# Mutating a helical minibinder against steroid delta-isomerase

A phenylalanine in a loop of bacterial steroid delta-isomerase supplied the only aromatic ring at the site examined here, among aliphatic side chains, methionines and polar residues.

Target sequence: MTSTRATRTCATASISVASSSTDMASRDEIVAIPDRYIAAVAAGDVDTIMSLYNDNPRVEDPIGEPAHEGVDAVRAFYTQLRDSGFKISLTRITPVCVAGGNEAAFAFRVDVDLGEMTMSMVTHDTMVFDEDGRISQMRAYADSQATPES

Starting 75-residue binder: SKEEFIEILKEALIEVVERIVERSDGDGDDDEDEEVVIAILRFMRRLARPVLSDEELDELFEEVFEEFRELRRRR

Here is the predicted structure of the unmutated complex.
């Protein structure tokens, strides 16, 4: 009984509690996703990035360019970013704000390391989550002219 | 100075392009390598636009792309 402590004799009580609590991602789970996302992007860890998305994602990154729809297109997008070879670090610079029970907004700074200098910009992202707590839509407000550098 | 910024950026981009050429092992034929270089330059244009005009970026990127072609020929 190490993992659950309670035995199967509590089946009746666990049915009512488990179905209520395991069907929805909590706020704490959603609020953790942005940091996992930016860490995986910075590492070029495409498999981890895709694990955060659901089975029919839509990515607008940046807004104003054609959206990437479906797992194949979204995977290709992150694979191309990885294959570009940029040394990129991402730092969240705002709280993660959760609203509507299933949406998050946050901002992060992108730092591109060019050896003798670093170039930076700020991106504001919104994420919509499905009932399993996986990202269904991601939109990026990436504006290099809004970066306060130099 | 802007001139220092351009020189540093150019040197960094040439280094990236050198890596792309080395990684392809010469088998790249390489519409793929060229596509990666084009994507890199497009990304860098968005990033550098607050500092450099499109005309300045065009000149810089022409130099970087010429170096890419030179490296492929020597390979």
């Amino acid at each position: 009984m190490t993992s659950t402590r309670a035995t199967r004799t509590c089946a009746t009580a666990s049915i009512s509690v488990a179905s209520s609590s395991t069907d929805m991602a909590s706020r704490d789970e959603i609020v953790a996703i942005p940091d996992r996302y930016i860490a995986a992007v910075a590492a070029g860890d495409v498999d981890t990035i895709m694990s955060l998305y659901n089975d029919n994602p839509r990515v607008e990154d940046p807004i104003g360019e054609p959206a990437h729809e479906g797992v194949d297109a979204v995977r290709a997008f992150y694979t191309q970013l990885r294959d570009s070879g940029f040394k990129i670090s991402l730092t969240r610079i705002t709280p993660v704000c959760v609203a509507g029970g299933n949406e998050a907004a946050f901002a992060f700074r992108v730092d591109v390391d060019l050896g003798e200098m670093t170039m930076s910009m700020v991106t504001h992202d919104t994420m919509v989550f499905d009932e399993d707590g996986r990202i269904s839509q991601m939109r990026a407000y990436a504006d290099s002219q809004a970066t306060p550098e130099s | 100075s802007k001139e220092e910024f351009i020189e540093i950026l150019k040197e960094a981009l040439i280094e990236v392009v050198e890596r792309i050429v080395e990684r392809s092992d010469g088998d790249g034929d390489d519409d793929e390598d060229e596509e990666v270089v084009i994507a890199i330059l497009r990304f860098m244009r968005r990033l550098a636009r607050p500092v450099l005009s499109d005309e300045e970026l065009d000149e810089l990127f022409e130099e970087v792309f010429e170096e890419f072609r030179e490296l492929r020929r020597r390979r």

That ring, target Phe86, met Ile40, Phe43 and Met44 of binder helix 2, while helix 1 lay against target Leu114, Glu116 and Met117. All structures and binding effects came from computation, not measurement. Each mutant was built from, and compared with, the best design so far, called the incumbent.

## p.Ala39Val and p.Arg46Phe

The predicted binding call for p.Ala39Val with p.Arg46Phe was essentially no change. In helix 2, Val39 leaned more fully on target Gln80. Binder Phe46 gave up arginine's salt bridge to target Glu65 but lay against Met121 and Ala142 through Ser144. New packing may have offset the lost charge pair. The starting design remained the incumbent.

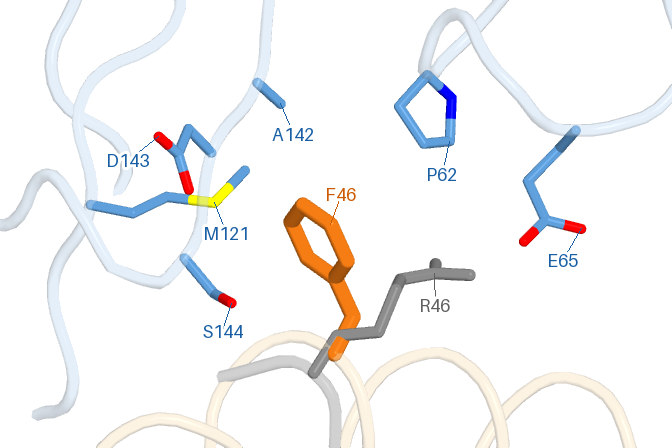
Binder p.Arg46Phe, with the old side chain gray, the new one orange, and target residues including Glu65, Met121 and Ser144 blue. Throughout, dashed lines are the polar contacts of just the one model drawn; some don't hold up in repeat predictions, and the text doesn't count them.

## p.Ala12Glu, p.Ile20Val and p.Arg46Gln

The likely effect of p.Ala12Glu, p.Ile20Val and p.Arg46Gln was stronger predicted binding. Binder Gln46 exchanged the salt bridge to target Glu65 for contact with Pro62, keeping the backbone hydrogen bond to Ser144. In helix 1, Val20 grazed target Asp83 and Ser84, while binder Glu12 still met target Leu114 but approached the like charge of Glu116. These mixed changes did not readily explain the gain. All three mutations were carried forward.

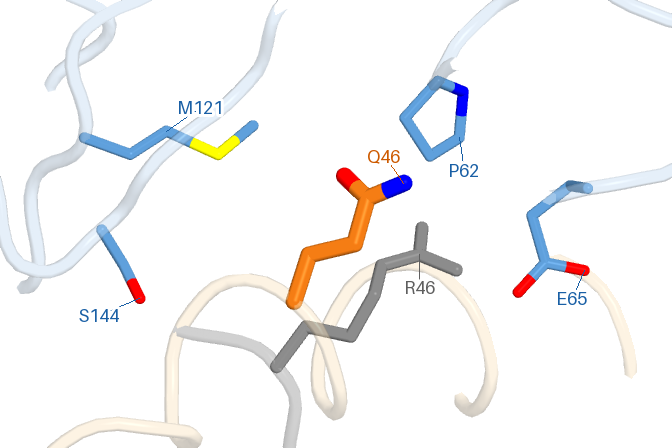
Binder p.Arg46Gln with target Pro62, Glu65, Met121 and Ser144.

## p.Val36Ile and p.Pro50Asp

The p.Val36Ile, p.Pro50Asp mutant was predicted to engage the target less strongly than the incumbent did. In helix 2, Ile36 reached target Gln80 as well as Asp83, and binder Asp50 kept proline's contacts with target Ser144 and Gln145. Replacing a rigid ring with a charge may have been costly, although the contacts showed no clear cause. Neither mutation was kept.

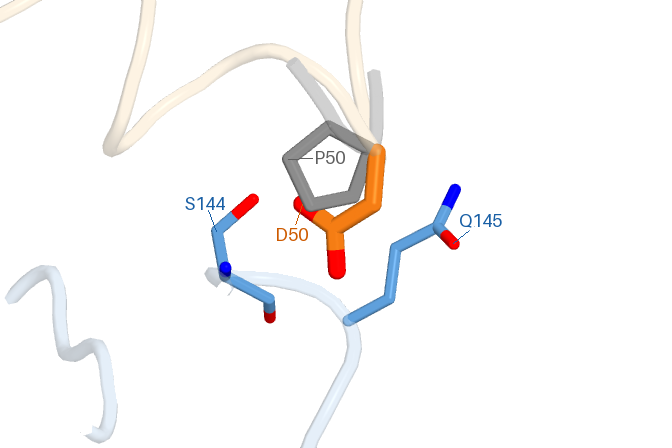
Binder p.Pro50Asp with target Ser144 and Gln145.

## p.Ile8Leu and p.Glu35Lys

According to the structural model, p.Ile8Leu with p.Glu35Lys left binding about the same. Leu8, in helix 1, offered similar hydrocarbon bulk to target Met117 and also touched Glu116. Position 35, in helix 2, only skimmed target Gln80 with either charge. The incumbent stood.

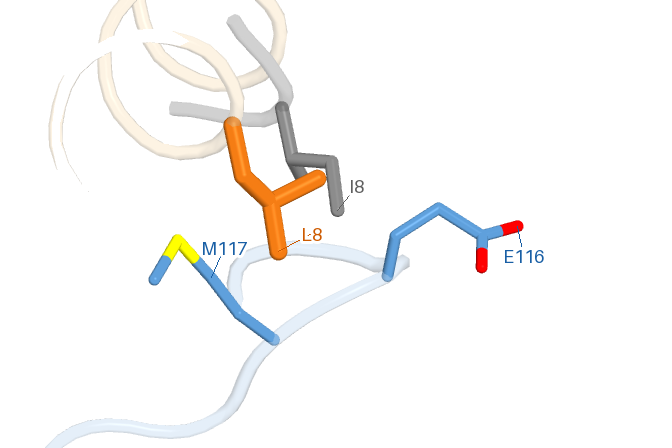
Binder p.Ile8Leu with target Glu116 and Met117.

## p.Phe43Met and p.Val51Lys

The computed binding verdict on p.Phe43Met with p.Val51Lys was a worsening. Binder Phe43 had spanned target Phe86, Ile88, Val112 and Met121, whereas methionine retained only Phe86. A narrow, flexible chain probably covered this hydrophobic patch less well than a ring. Position 51, also in helix 2, had no lasting target contact in either form, but could have acted indirectly. The mutant was discarded.

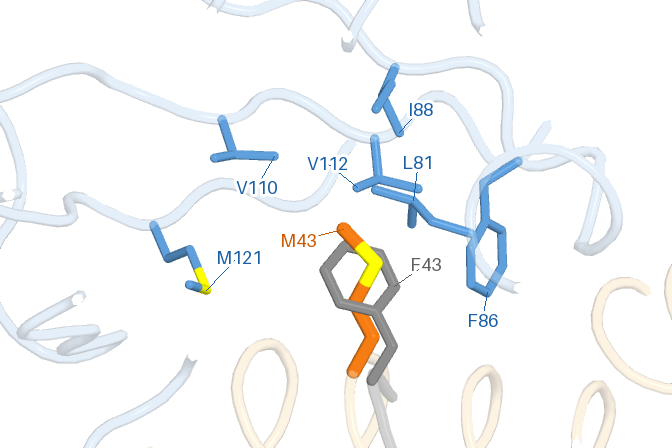
Binder p.Phe43Met with target residues including Phe86, Ile88, Val112 and Met121.

## p.Val16Leu and p.Val36Ile

For p.Val16Leu with p.Val36Ile, the predicted binding call was a large gain. In helix 1, Val16 had only brushed target Ser84 and Phe86; the longer leucine settled against Gly85 and Phe86. Binder Ile36 stayed on target Asp83, and binder Glu35 gained a hydrogen bond to target Gln80. Fuller burial of the target's ring was a plausible cause, although neither mutation was tested alone. This mutant became the incumbent.

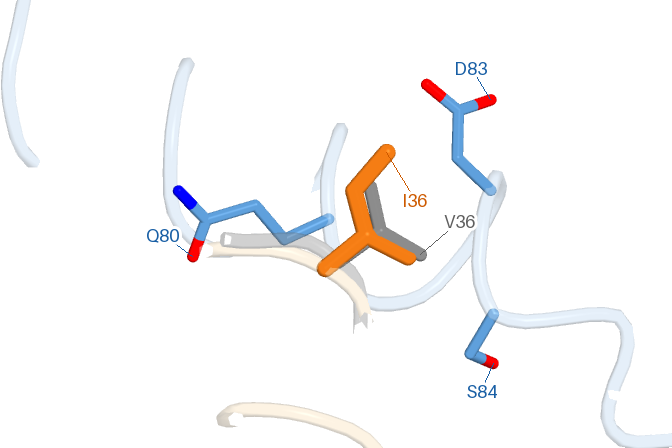
Binder p.Val36Ile with target Gln80, Asp83 and Ser84.

## p.Ile8Leu and p.Glu35Lys, revisited

The expected effect of p.Ile8Leu and p.Glu35Lys in this background was neither stronger nor weaker binding. Binder Leu8 preserved contact with target Glu116 and Met117, and binder Leu9 joined it at Met117. Binder Lys35 lost the hydrogen bond to target Gln80, suggesting that this bond mattered little. Neither mutation was adopted.

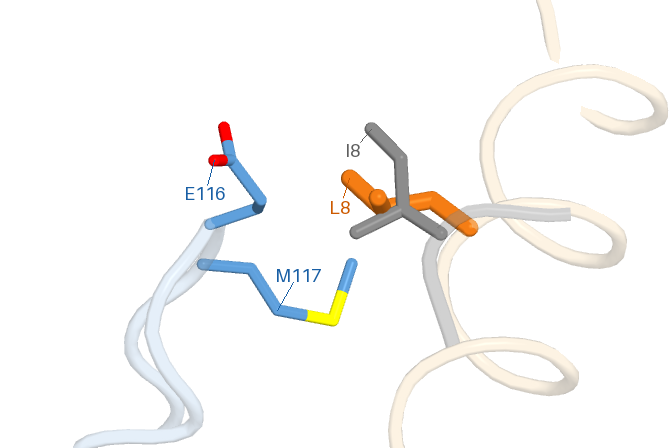
Binder p.Ile8Leu beside target Glu116 and Met117.

## p.Glu12Phe and p.Leu16Ile

The p.Glu12Phe, p.Leu16Ile mutant was modelled as engaging the target far less strongly than the incumbent did. Binder Phe12 reached target Phe86 as well as Leu114, while binder Ile16 kept Phe86 but traded target Gly85 for Ser84. Target Asp83 lost its hydrogen bond from binder Arg23 and its contact with Ile36, though it gained a bond from Arg19. Added bulk and altered branching may have shifted how the helices sat. Both mutations were dropped.

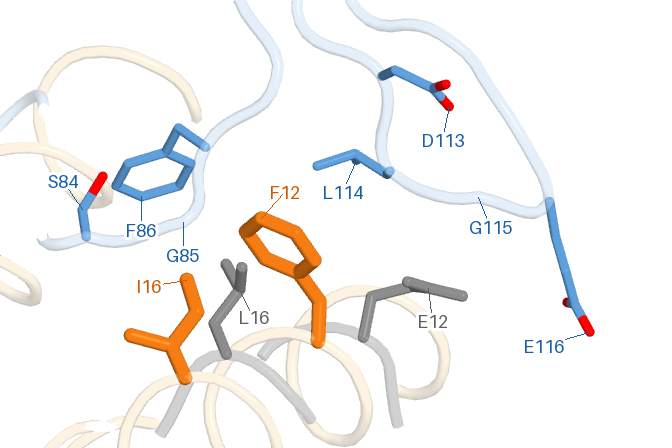
Binder p.Glu12Phe and p.Leu16Ile with target residues including Ser84, Gly85, Phe86 and Leu114.

## p.Phe5His and p.Glu35Asp

In the structural model, p.Phe5His with p.Glu35Asp left binding essentially unaffected. The smaller, more polar His5 in helix 1 kept target Met117 but lost Met119, as did binder Met44. The shorter Asp35 of the binder made no hydrogen bond to target Gln80. The lost interactions therefore seemed dispensable, and the incumbent remained.

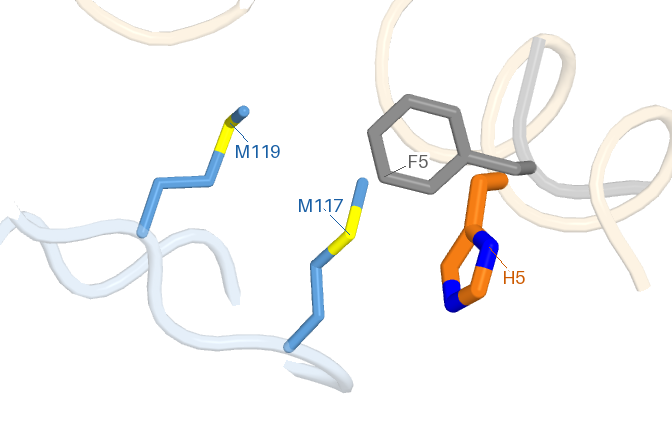
Binder p.Phe5His with target Met117 and Met119.

## p.Phe43Leu, p.Arg49Met and p.Pro50Val

The verdict on p.Phe43Leu, p.Arg49Met and p.Pro50Val was that predicted binding worsened greatly. Like methionine before it, binder Leu43 held target Phe86 but lost Ile88, Val112 and Met121, suggesting that hydrophobicity could not replace the ring's reach. Farther along helix 2, Met49 remained marginal to target Ser144, and binder Val50 met target Gln145 instead of Ser144. Either could have shared the blame, and none was retained.

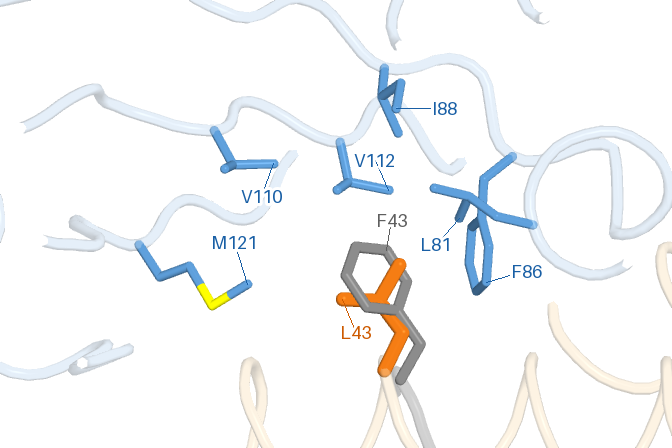
Binder p.Phe43Leu with target residues including Phe86, Ile88, Val112 and Met121.

## p.Glu12Leu, p.Arg23Leu and p.Glu35Gln

The computed binding call for p.Glu12Leu, p.Arg23Leu and p.Glu35Gln was little or no change. Arg23, in helix 1, had rested against target Asp83 and hydrogen-bonded to its backbone; leucine did neither. Binder Gln35 lost the bond to target Gln80, while binder Leu12 stayed on target Leu114. The polar links were apparently expendable in this combination. The incumbent was kept.

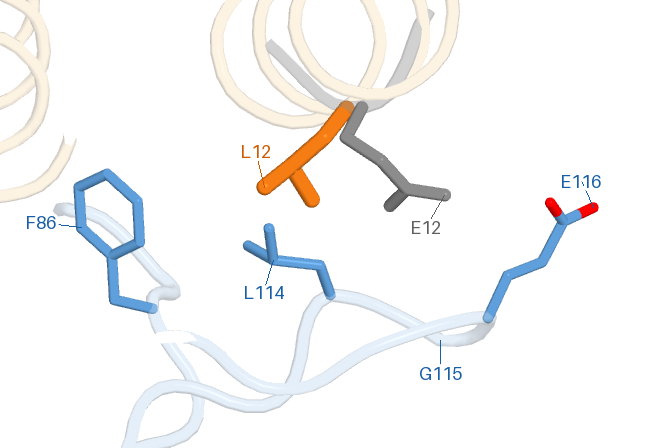
Binder p.Glu12Leu with target Phe86, Leu114, Gly115 and Glu116.

## p.Arg23Gln and p.Gln46Arg

The expected effect of p.Arg23Gln with p.Gln46Arg was weaker binding. Binder Gln23 lost hold of target Asp83. The restored binder Arg46 kept glutamine's contacts with target Pro62 and Ser144 without recovering the salt bridge to Glu65. A lost hydrogen bond or an unpaired charge could have accounted for the decline, and the mutant was set aside.

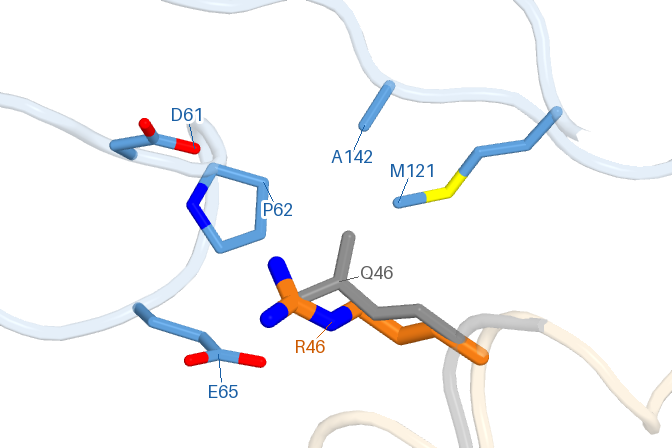
Binder p.Gln46Arg with target residues including Asp61, Pro62 and Glu65.

## p.Ile8Asn, p.Val20Ala and p.Arg23Pro

With p.Ile8Asn, p.Val20Ala and p.Arg23Pro, the binder was predicted to engage less strongly than the incumbent. Its polar Asn8 left target Glu116 and scarcely reached Met117, and its Ala20 stayed peripheral. Binder Pro23 lost target Asp83 and, lacking a backbone amide hydrogen, may also have disturbed helix 1. None was carried forward.

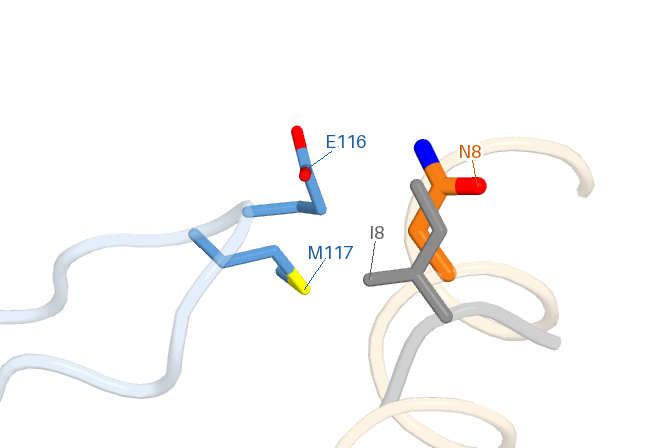
Binder p.Ile8Asn with target Glu116 and Met117.

## p.Arg23Ala and p.Arg42Ala

According to the structural model, p.Arg23Ala with p.Arg42Ala decreased binding. Shortening binder Arg23 removed the link to target Asp83, and shortening Arg42, in helix 2, ended a glancing contact with target Glu65. Both took positive charge away from acidic neighbours, which may have contributed. The incumbent stood.

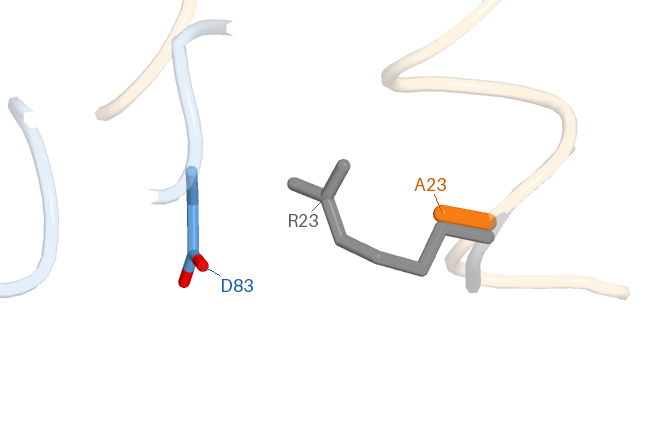
Binder p.Arg23Ala with target Asp83.

## p.Arg19Met, p.Arg23Tyr and p.Ile40Val

For p.Arg19Met, p.Arg23Tyr and p.Ile40Val, the computed binding verdict was much worse. In helix 1, Met19 lost a faint contact with target Gly85, and Tyr23 did not engage target Asp83. Val40, in helix 2, still met target Ser84 and Phe86 with a smaller side chain. Thinner packing may have compounded the loss of the arginines. The mutant was rejected.

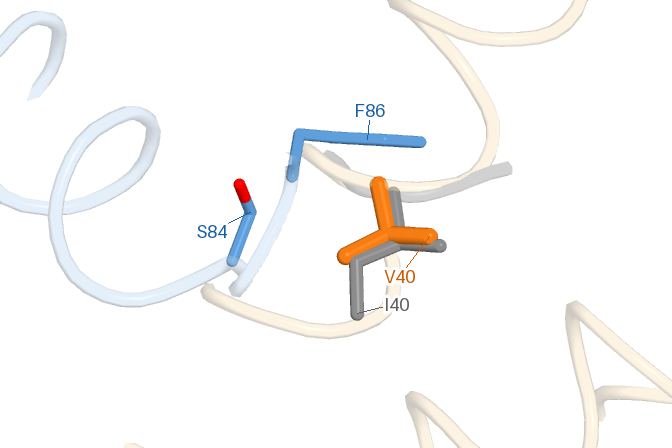
Binder p.Ile40Val with target Ser84 and Phe86.

## p.Phe5Trp and p.Glu12Leu

The likely effect of p.Phe5Trp with p.Glu12Leu, as modelled, was neither stronger nor weaker binding. Binder Trp5 kept target Met117 and Met119, and binder Leu12 kept target Leu114. Binder Met44, however, withdrew from target Leu114 and Met119, perhaps cancelling any benefit of the extra hydrophobic surface. The incumbent was unchanged.

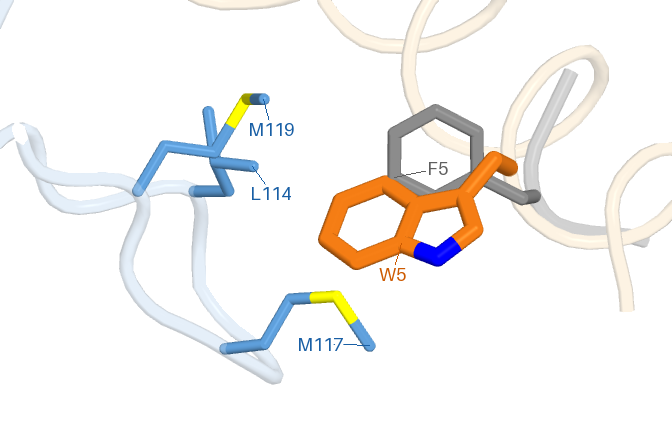
Binder p.Phe5Trp with target Leu114, Met117 and Met119.

## p.Glu12Ser, p.Ile36Leu and p.Leu47Ala

The predicted binding call for p.Glu12Ser, p.Ile36Leu and p.Leu47Ala was a large loss. Leu47, in helix 2, had covered Val112, Met119 and Met121 on the target's strands; alanine hardly reached that surface and probably left a gap. Binder Ser12 also receded from target Leu114, although binder Leu36 added contact with target Gln80. The cost could not be assigned to one mutation, and all were dropped.

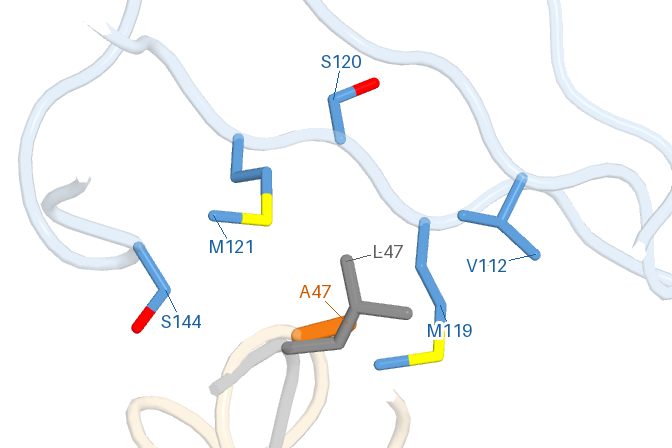
Binder p.Leu47Ala with target residues including Val112, Met119 and Met121.

## p.Arg23Ser, p.Gln46Arg and p.Pro50Thr

The mutant carrying p.Arg23Ser, p.Gln46Arg and p.Pro50Thr was expected to engage less strongly than the incumbent. Binder Arg46 formed a salt bridge with target Asp61 but lost the backbone hydrogen bond to Ser144. Binder Ser23 fell short of target Asp83, while binder Thr50 stayed on target Ser144. The new charge pair apparently could not compensate, and the incumbent remained.

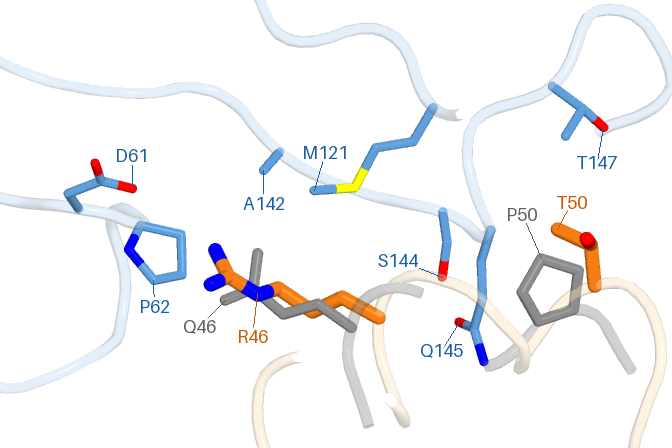
Binder p.Gln46Arg and p.Pro50Thr with target residues including Asp61, Pro62 and Ser144.

## p.Arg23Lys, p.Ala48Leu and p.Pro50Gln

The verdict on p.Arg23Lys, p.Ala48Leu and p.Pro50Gln was that computed binding worsened sharply. In helix 2, Leu48 took over from Met44 against target Met119, and binder Gln50 hydrogen-bonded to the backbone of target Ser120. Binder Lys23 kept a positive charge yet lost target Asp83. These exchanges did not explain so large a decline. The mutant was discarded.

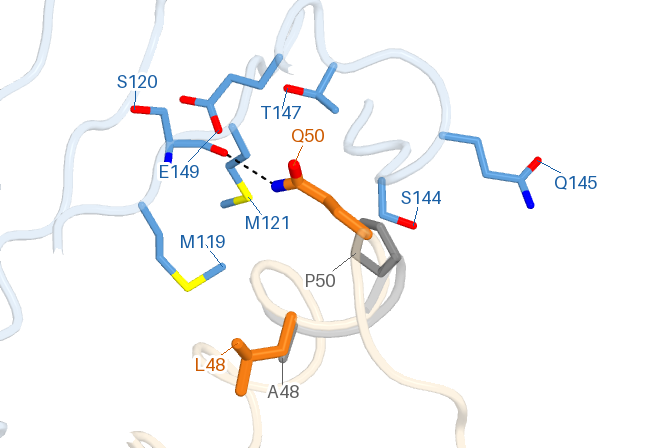
Binder p.Pro50Gln and p.Ala48Leu with target residues including Met119, Ser120 and Ser144.

## The final design

The best design combined p.Ala12Glu, p.Val16Leu, p.Ile20Val, p.Val36Ile and p.Arg46Gln. Its predicted binding was far better than that of the starting design, and its interface was modelled with confidence.

Final sequence: SKEEFIEILKEELIELVERVVERSDGDGDDDEDEEIVIAILRFMRQLARPVLSDEELDELFEEVFEEFRELRRRR

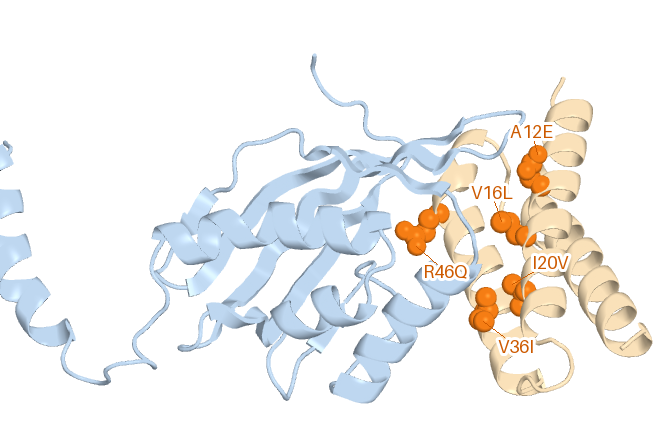
The final complex, with the target pale blue, the binder pale orange, and side chains that differ from the start as orange spheres.

## What the target wanted from a binder

The predictions favored close hydrophobic coverage of target Phe86 and the adjoining strands. On the binder, that meant an aromatic ring at 43, leucines at 16 and 47, and Ile40 and Met44 alongside. At the rim they favored binder Arg23 and Ile36 against target Asp83, a neutral Gln46 against target Pro62, and Pro50 beside target Ser144. Every mutant lacking Pro50 fared worse, as did all but one lacking Arg23, although mutations always came in groups and individual credit remained an inference.

Binder positions 5, 8, 12 and 35 were more permissive, accepting other rings at 5, leucine at 8 and 12, and either charge or none at 35. The predictions argued against shrinking the binder's side chains at 40, 43 or 47, pairing a ring at 12 with isoleucine at 16, and giving up established contacts for a new salt bridge or hydrogen bond at the rim.